The target is a bacterial tautomerase, shown here as a chain of 84 residues that may be only one domain of the full protein. Tautomerases are enzymes that move a proton and a double bond within a small molecule, converting one isomer into another. The binder is a minibinder of 93 residues. Every structure and every binding effect described here was computed, not measured at the bench.

Target sequence: MIATPCPQSKTTDINPHGQKGKSMPFVTVKMLDGRTPEQKRRLVSAITDAVVEICGAKPEGTMVVIEDIARDHWSRGGVMISDR

Starting binder sequence: MSEIKEKATYYKKAGIFLFTKWKDAPKLADKFADEMEEETGEEVIVIEIEIDGDEPIFAFLFDDDEGDPEKRFKALKKVAKKYGIENVELRED

The two are predicted to dock like this:
């Protein structure tokens, strides 16, 4: 698999160092329901730091959305997590 | 233009670890998680982080908020080394 560490925007957006980078990366995280708001704050902070480092993005332009997935909407091996 | 070497980072407060460059990430994610579970005795959840609908980053979440971060970090170094990843960092924040 040939993969870049960060997807590039089709529109040109030059950062202050003359490099192309993400001006507003949109990050989606899917996780099982059950984490507290404080746990989610820590998670979002860590993910933002990683995306800034990998993509050269500005922290204030990095958007992170957490999608809590109910245990009866998530399966492994054809068995719902809720049925375990 | 800068080159980023493979790095594994453990975020202590969040209880996650991830890799900055992961060439075979979908195939390796489950196997790496299984090996981390074996090494730590803790459940590890693979989280797929999608950026702008494109290439994912994989993160690995320890399910137990009360787990031992030193044991986790030692395990990460050991398992990552098996995959040729020597650059392993701990973030306190």
């Amino acid at each position: 698999m040939i993969a870049t560490p960060c997807p590039q925007s089709k529109t040109t957006d030059i950062n202050p160092h003359g490099q192309k980078g993400k001006s507003m990366p949109f990050v989606t995280v899917k996780m099982l329901d059950g984490r507290t708001p404080e746990q989610k704050r820590r998670l979002v902070s860590a993910i933002t730091d990683a995306v800034v480092e990998i993509c050269g993005a500005k922290p204030e332009g990095t958007m992170v959305v957490i999608e809590d997935i109910a245990r009866d909407h998530w399966s492994r091996g054809g068995v719902m997590i809720s049925d375990r | 233009m800068s080159e980023i070497k493979e790095k594994a980072t453990y975020y202590k407060k969040a209880g996650i670890f991830l890799f900055t460059k992961w060439k075979d990430a979908p195939k390796l994610a489950d196997k790496f998680a299984d090996e981390m579970e074996e090494e730590t005795g803790e459940e590890v959840i693979v989280i797929e982080i999608e950026i702008d609908g494109d290439e994912p980053i994989f993160a690995f979440l320890f399910d137990d908020d009360e787990g031992d971060p030193e044991k986790r970090f030692k395990a990460l170094k050991k398992v990552a080394k098996k995959y040729g990843i020597e650059n392993v960092e701990l973030r306190e924040d």

The site on the target combines a helix and a neighboring strand. The helix, roughly Gln39 to Cys55, offers a greasy stripe (Leu43, Ala46, Ile47, Ala50, Ile54) flanked by charged residues such as Arg42, Asp49 and Glu53. The strand, Phe26 to Leu32, has backbone groups available for hydrogen bonding, and Arg35 lies just beyond it.

In the starting model, the binder's Tyr11, Ile16, Leu18 and Thr20 lay along the target's helix. Its third strand ran beside the target's strand, with backbone hydrogen bonds from Glu50 to Thr28 and from Asp52 to Phe26. Acidic binder residues Asp63 and Asp65 formed salt bridges with the target's Arg35 and Arg42, while the binder's Lys7 paired with Glu53.

Round one combined three substitutions. Introduced into the running best, lysine 13 to tryptophan, threonine 20 to glutamine and aspartate 24 to phenylalanine together produced a predicted loss in binding to the target. Lys13 had only brushed the target's Arg42, Thr20 had rested on Ile54, and Asp24 had no steady partner. The variant's pose was too uncertain to show what the new side chains did, and the three effects cannot be separated. The running best stayed as it was.

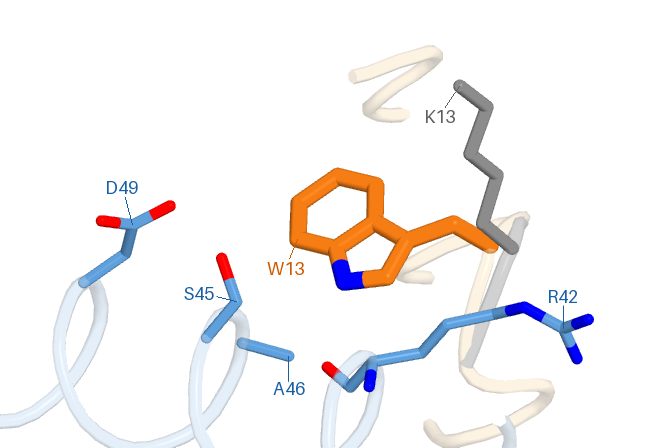
Lysine 13 to tryptophan, with the variant laid onto the earlier design's pose: old side chain gray, new one orange, and target residues Arg42, Ser45, Ala46 and Asp49 blue. Only one of the repeated predictions is pictured each time, with dashes for its possible hydrogen bonds; the text goes by what most predictions agree on, which may be fewer bonds.

In round two, our calculations indicated that glutamate 55 to methionine disfavored complex formation with the target. Glu55 sits in a binder loop, where it had made only light contact with the target's Ile2, Thr4 and Pro5. Methionine swaps a charged side chain for a greasy one, but such slight contacts don't explain the loss, and the new pose was unreliable. The substitution was dropped.

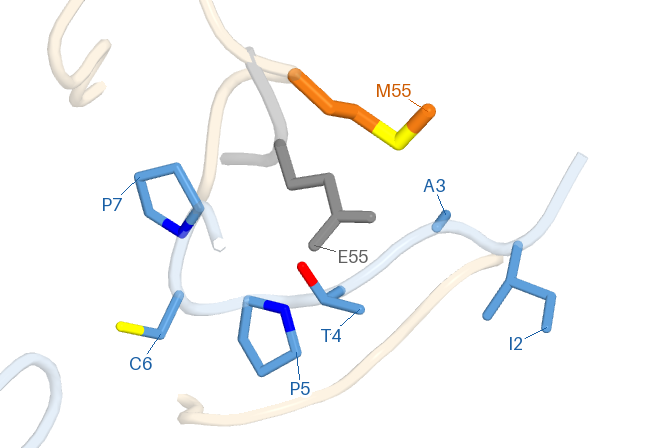
Glutamate 55 to methionine, beside target residues Ile2 to Pro7.

Round three moved one position along the loop. Bearing the aspartate 54 to threonine substitution, the binder was predicted to bind the target less strongly. Asp54 had rested against the target's Pro7. Threonine is similar in size but uncharged, so the missing negative charge may matter, although the model showed no charged partner for it. Threonine's own contacts could not be placed reliably, and aspartate 54 stayed.

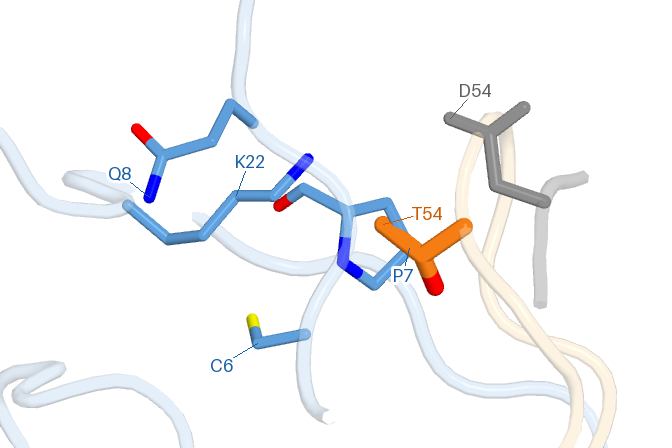
Aspartate 54 to threonine, with the variant laid onto the earlier design's pose, near target residues Cys6, Pro7, Gln8 and Lys22.

In round four, introduced into the running best, arginine 91 to lysine produced no net change in predicted binding to the target. Arg91, on the binder's last strand, had just grazed the target's Asp49. Lysine was modelled in salt bridges with both Asp49 and Glu53, and the binder's Tyr11 gained a hydrogen bond to Asp49. Both side chains carry a positive charge, which may be why the exchange was neutral. The extra contacts brought no predicted benefit, and arginine was kept.

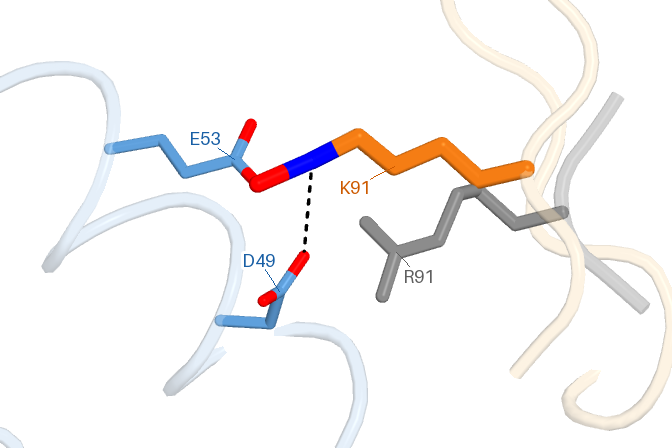
Arginine 91 to lysine, facing target residues Asp49 and Glu53.

In round five, our calculations indicated that aspartate 52 to serine disfavored complex formation with the target. Asp52 had been bonded to Phe26 of the target twice over, once backbone to backbone and once from its side chain to Phe26's backbone. Serine can still form hydrogen bonds, but it is shorter and has no charge, so it was probably a poorer replacement. Its pose was not dependable enough to check. The running best did not change.

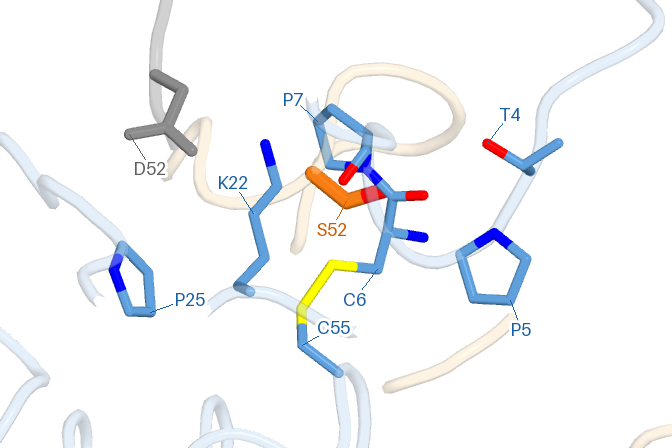
Aspartate 52 to serine, with the variant laid onto the earlier design's pose, among target residues including Pro5, Pro7, Lys22 and Pro25.

Round six returned to position 54. Bearing the aspartate 54 to valine substitution, the binder was predicted to bind the target less strongly. The residue being replaced was the same aspartate resting on the target's Pro7. Valine, like threonine, removes the negative charge, and its greasy surface did not make up for that. Charge remains a plausible common thread, not a proven one, since this pose was also uncertain. Aspartate stayed again.

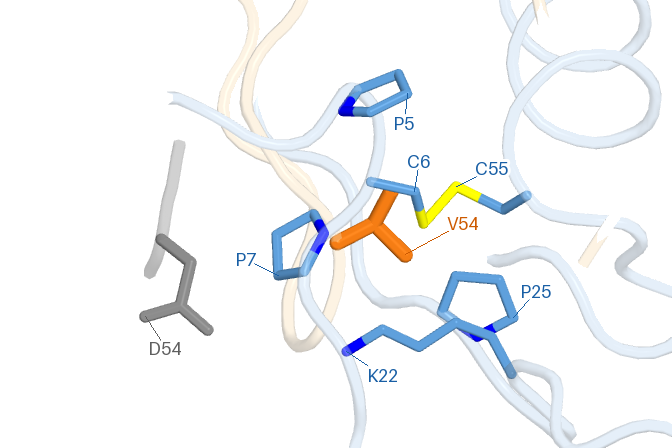
Aspartate 54 to valine, with the variant laid onto the earlier design's pose, near target residues including Pro5, Pro7, Lys22 and Pro25.

In round seven, introduced into the running best, isoleucine 47 to valine produced a predicted gain in binding to the target. Ile47, on the binder's third strand, had only skimmed the target's Val29 and Lys30, whereas valine settled against Met31. Elsewhere, the binder's Asp30 gained a salt bridge with the target's Arg76, and Glu43 gained one with Arg71. The smaller side chain may simply fit better here. This variant became the running best.

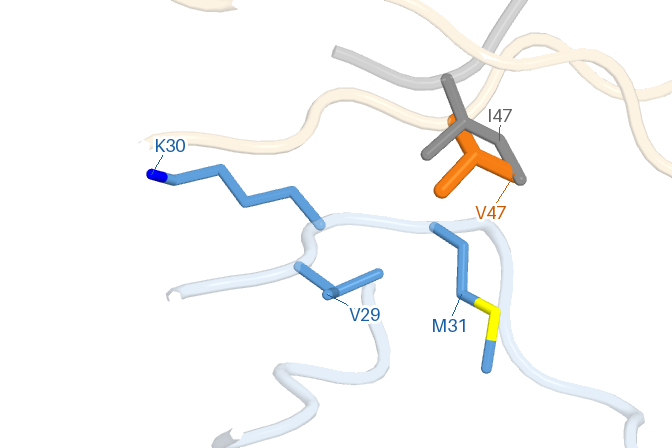
Isoleucine 47 to valine, beside target residues Val29, Lys30 and Met31.

In round eight, our calculations indicated that isoleucine 16 to leucine favored complex formation with the target. This position, on the binder's second strand, faces the target's helix, and both side chains rested on Leu43. Leucine is equally greasy but shaped differently, so a better fit is a reasonable guess. The binder's Glu48 also came to lie against the target's Lys30. Leucine 16 was carried forward.

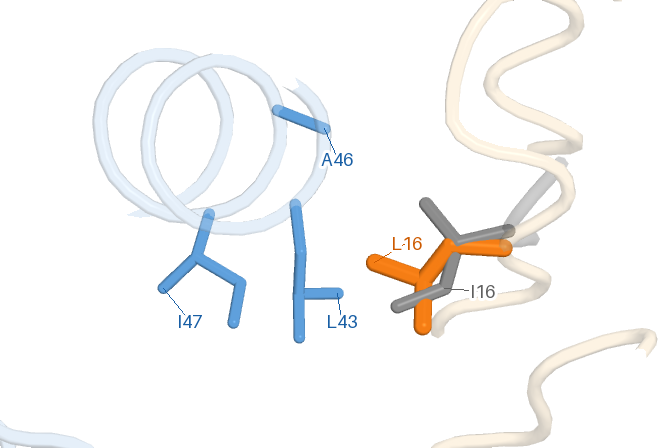
Isoleucine 16 to leucine, against target residues Leu43, Ala46 and Ile47.

Round nine turned to the third strand. Bearing the glutamate 48 to arginine substitution, the binder was predicted to bind the target much less strongly. Glu48 had shared a backbone hydrogen bond with the target's Lys30 and formed a salt bridge with it. Arginine reverses the charge, so attraction to Lys30 would be expected to become repulsion. No trustworthy pose emerged, and glutamate was retained.

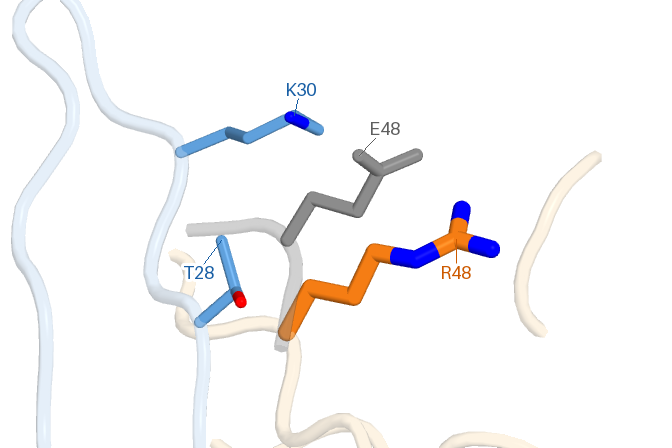
Glutamate 48 to arginine, near target residues Thr28 and Lys30.

Round ten tried another residue at the same place. Introduced into the running best, glutamate 48 to lysine produced a large predicted loss in binding to the target. The salt bridge at stake was again the one to the target's Lys30, and lysine would set two positive charges against each other. As with arginine, like-charge repulsion is the likeliest reading, though the variant's own contacts stayed unresolved. The running best was unchanged.

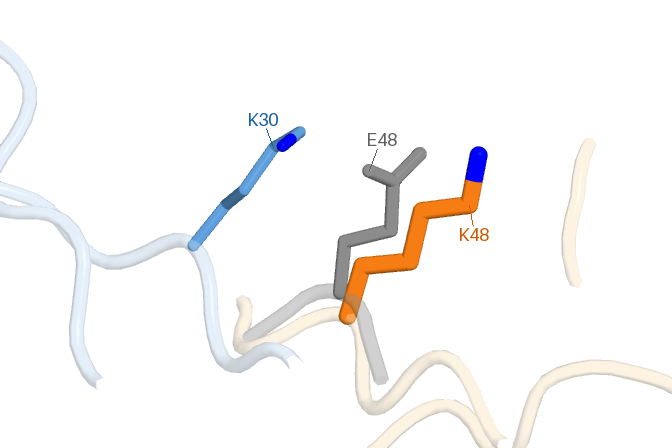
Glutamate 48 to lysine, facing the target's Lys30.

Round eleven combined three substitutions. Our calculations indicated that isoleucine 4 to glutamine, aspartate 30 to serine and aspartate 65 to proline together strongly disfavored complex formation with the target. Ile4 had no steady contact. Asp30 had a salt bridge with the target's Arg76, and Asp65 had one with Arg42 as well as a hydrogen bond to Gln39. Neither serine nor proline carries a charge to keep those pairings, a plausible source of the loss, but the shares cannot be divided. None of the three was kept.

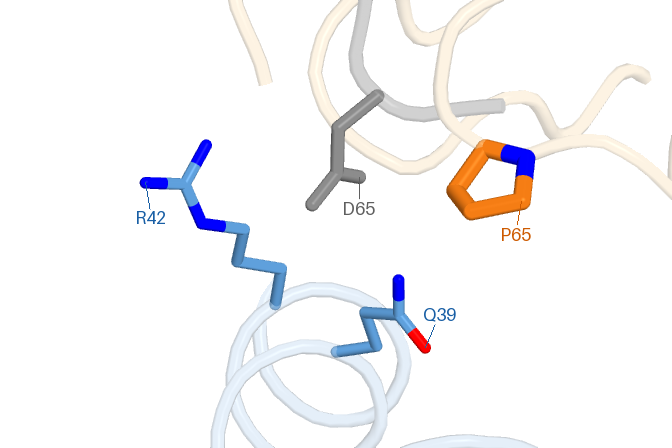
Aspartate 65 to proline, near target residues Gln39 and Arg42.

Round twelve was another triple. Bearing the threonine 20 to isoleucine, glutamate 50 to glutamine and aspartate 65 to leucine substitutions, the binder was predicted to bind the target much less strongly. Thr20 had sat on the target's Ile54, Glu50 had bonded backbone to backbone with Thr28, and Asp65 had paired with Arg42. Leucine cannot form that salt bridge, which may have contributed, but nothing here isolates it. The model left the new contacts unsettled, and the running best stood.

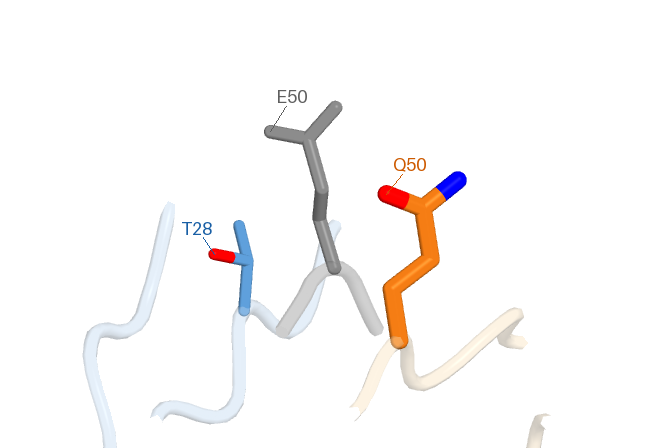
Glutamate 50 to glutamine, beside the target's Thr28.

In round thirteen, introduced into the running best, threonine 20 to glutamate produced a predicted gain in binding to the target. Both side chains rested on the target's Ile54, and glutamate found no charged partner, so its own contacts don't explain the gain. Elsewhere, the binder's Ile51 reached the target's Val51 and Cys55, and Leu61 reached Leu43, while Glu48 no longer lay against Lys30. Glutamate 20 joined the running best.

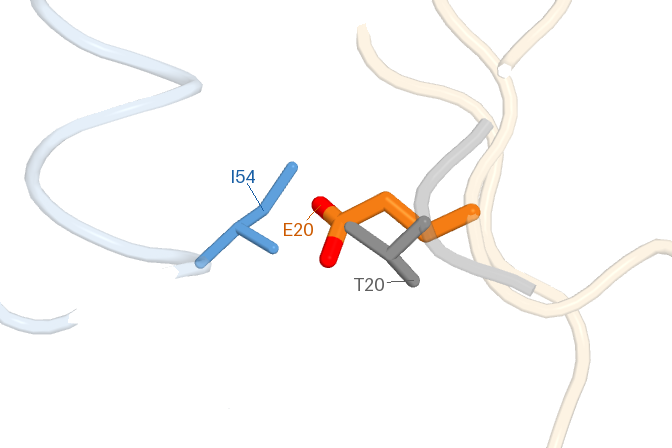
Threonine 20 to glutamate, against the target's Ile54.

Round fourteen made three substitutions at once. Our calculations indicated that aspartate 30 to glutamate, isoleucine 57 to leucine and leucine 61 to glutamine together disfavored complex formation with the target. Glu30 preserved the salt bridge with the target's Arg76. Leu57 rested on Pro5, where Ile57 had merely grazed Ile54. Gln61 lay against Arg35 instead of Leu43, and the binder's Asp52 gained contact with Lys22. Giving up a greasy contact at position 61 might have hurt, but the combination leaves that open. All three were set aside.

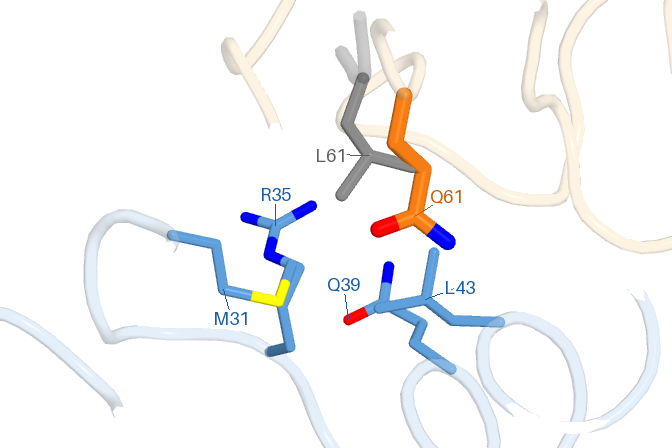
Leucine 61 to glutamine, among target residues Met31, Arg35, Gln39 and Leu43.

Round fifteen went back to position 16. Bearing the leucine 16 to glutamine substitution, the binder was predicted to bind the target much less strongly. Leu16 had been lying on the target's Leu43. Glutamine is similar in length but polar, and so poorly suited to a greasy patch of helix. Its placement was too doubtful to describe, and leucine remained.

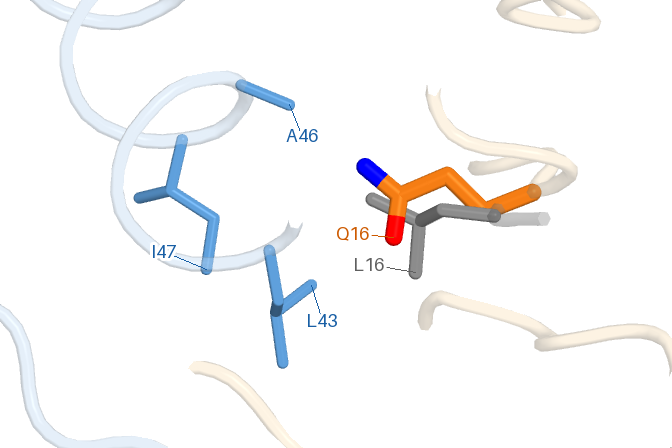
Leucine 16 to glutamine, against target residues Leu43, Ala46 and Ile47.

In round sixteen, introduced into the running best, aspartate 52 to isoleucine produced a large predicted loss in binding to the target. Asp52 had held Phe26 through backbone and side chain and had rested on Pro25. Isoleucine's side chain cannot form hydrogen bonds, and it only skimmed the target's Ser23 and Met24. The whole pose shifted: the binder's Ala14 left Arg42 and Val47 left Met31, while Ile49 gained Val27 and Ile57 gained Ile54. The lost side-chain bond is a likely cause. Aspartate stayed.

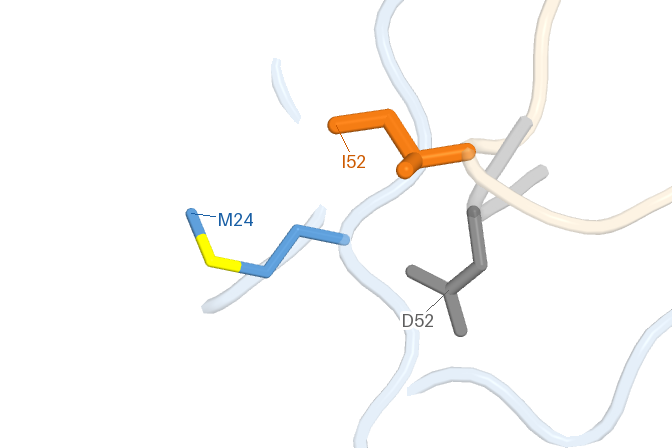
Aspartate 52 to isoleucine, with the old binder laid onto the new pose, near the target's Met24.

Round seventeen combined three substitutions. Our calculations indicated that lysine 21 to alanine, alanine 33 to glutamine and aspartate 63 to glutamate together favored complex formation with the target. Position 21 had no steady contact before or after. Gln33 lightly touched the target's Arg76, where alanine had reached nothing. Glu63 kept both salt bridges that Asp63 had made, to Arg35 and Arg71, as expected from its matching charge. The contacts don't show which substitution helped, and all three were carried forward.

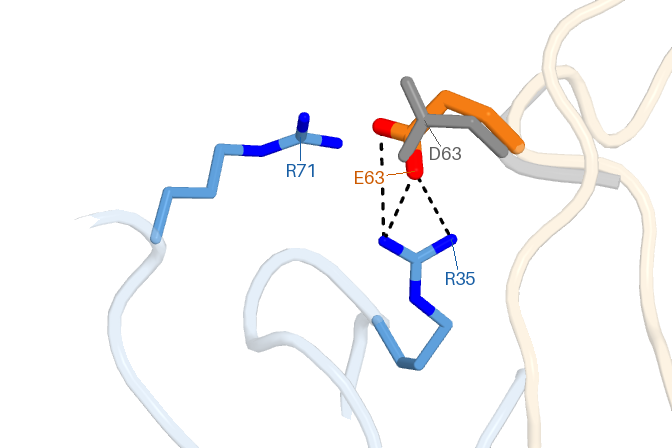
Aspartate 63 to glutamate, facing target residues Arg35 and Arg71.

Round eighteen tested one substitution by itself. Bearing the leucine 61 to glutamine substitution, the binder was predicted to bind the target less strongly. Glutamine still touched the target's Leu43 and added a hydrogen bond to the backbone of Gln39. Even so, the binder's Glu48 lost its salt bridge with Lys30, and Glu63 lost the one with Arg71. A polar side chain is probably a poor match for Leu43, which would also fit the earlier triple containing this substitution. Leucine was kept.

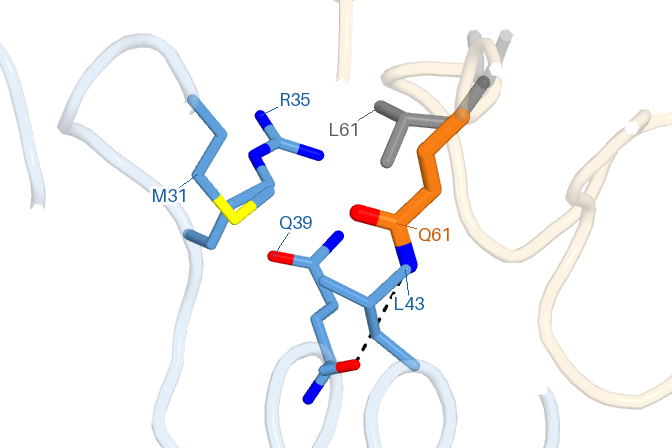
Leucine 61 to glutamine, among target residues Met31, Arg35, Gln39 and Leu43.

The overall best was therefore the design from round seventeen. It carries leucine 16, glutamate 20, alanine 21, glutamine 33, valine 47 and glutamate 63, and its predicted binding is far stronger than that of the starting design.

Final binder sequence: MSEIKEKATYYKKAGLFLFEAWKDAPKLADKFQDEMEEETGEEVIVVEIEIDGDEPIFAFLFEDDEGDPEKRFKALKKVAKKYGIENVELRED

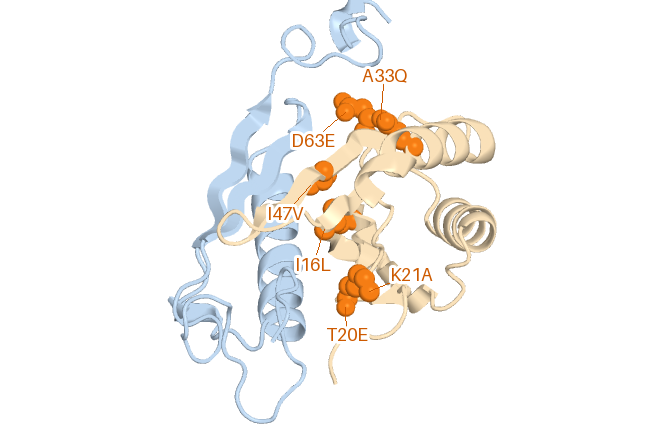
The whole final complex, with the target pale blue, the binder pale orange, and the side chains that differ from the start shown as orange spheres.

What does this target want from a binder? The predictions favor greasy side chains facing the helix. Position 16 should be leucine, ahead of isoleucine and far ahead of glutamine, and position 61 should also stay leucine. Tyr11 and Leu18 sit on the same helix, but neither was tested. At position 47, on the strand side, valine is favored over isoleucine.

The predictions also favor acidic side chains opposite the target's basic residues. Glutamate 48 faces Lys30, and a positive charge there should be avoided. Aspartate 52 holds Phe26's backbone and should not give way to serine or, worse, isoleucine. Aspartate 54 is favored over threonine and valine, though its role is less clear. Aspartates 30 and 65 pair with Arg76 and Arg42. Keeping them is prudent, but their replacements were only tried in combinations. Glutamate 63 pairs with Arg35 and Arg71, and its advantage over aspartate is likewise unproven.

Two cautions remain. Glutamate 20 was favored over threonine without an obvious contact to explain it. And new contacts do not guarantee a gain: lysine 91 added salt bridges for no predicted benefit, and glutamine 61 added a hydrogen bond yet came with a predicted loss.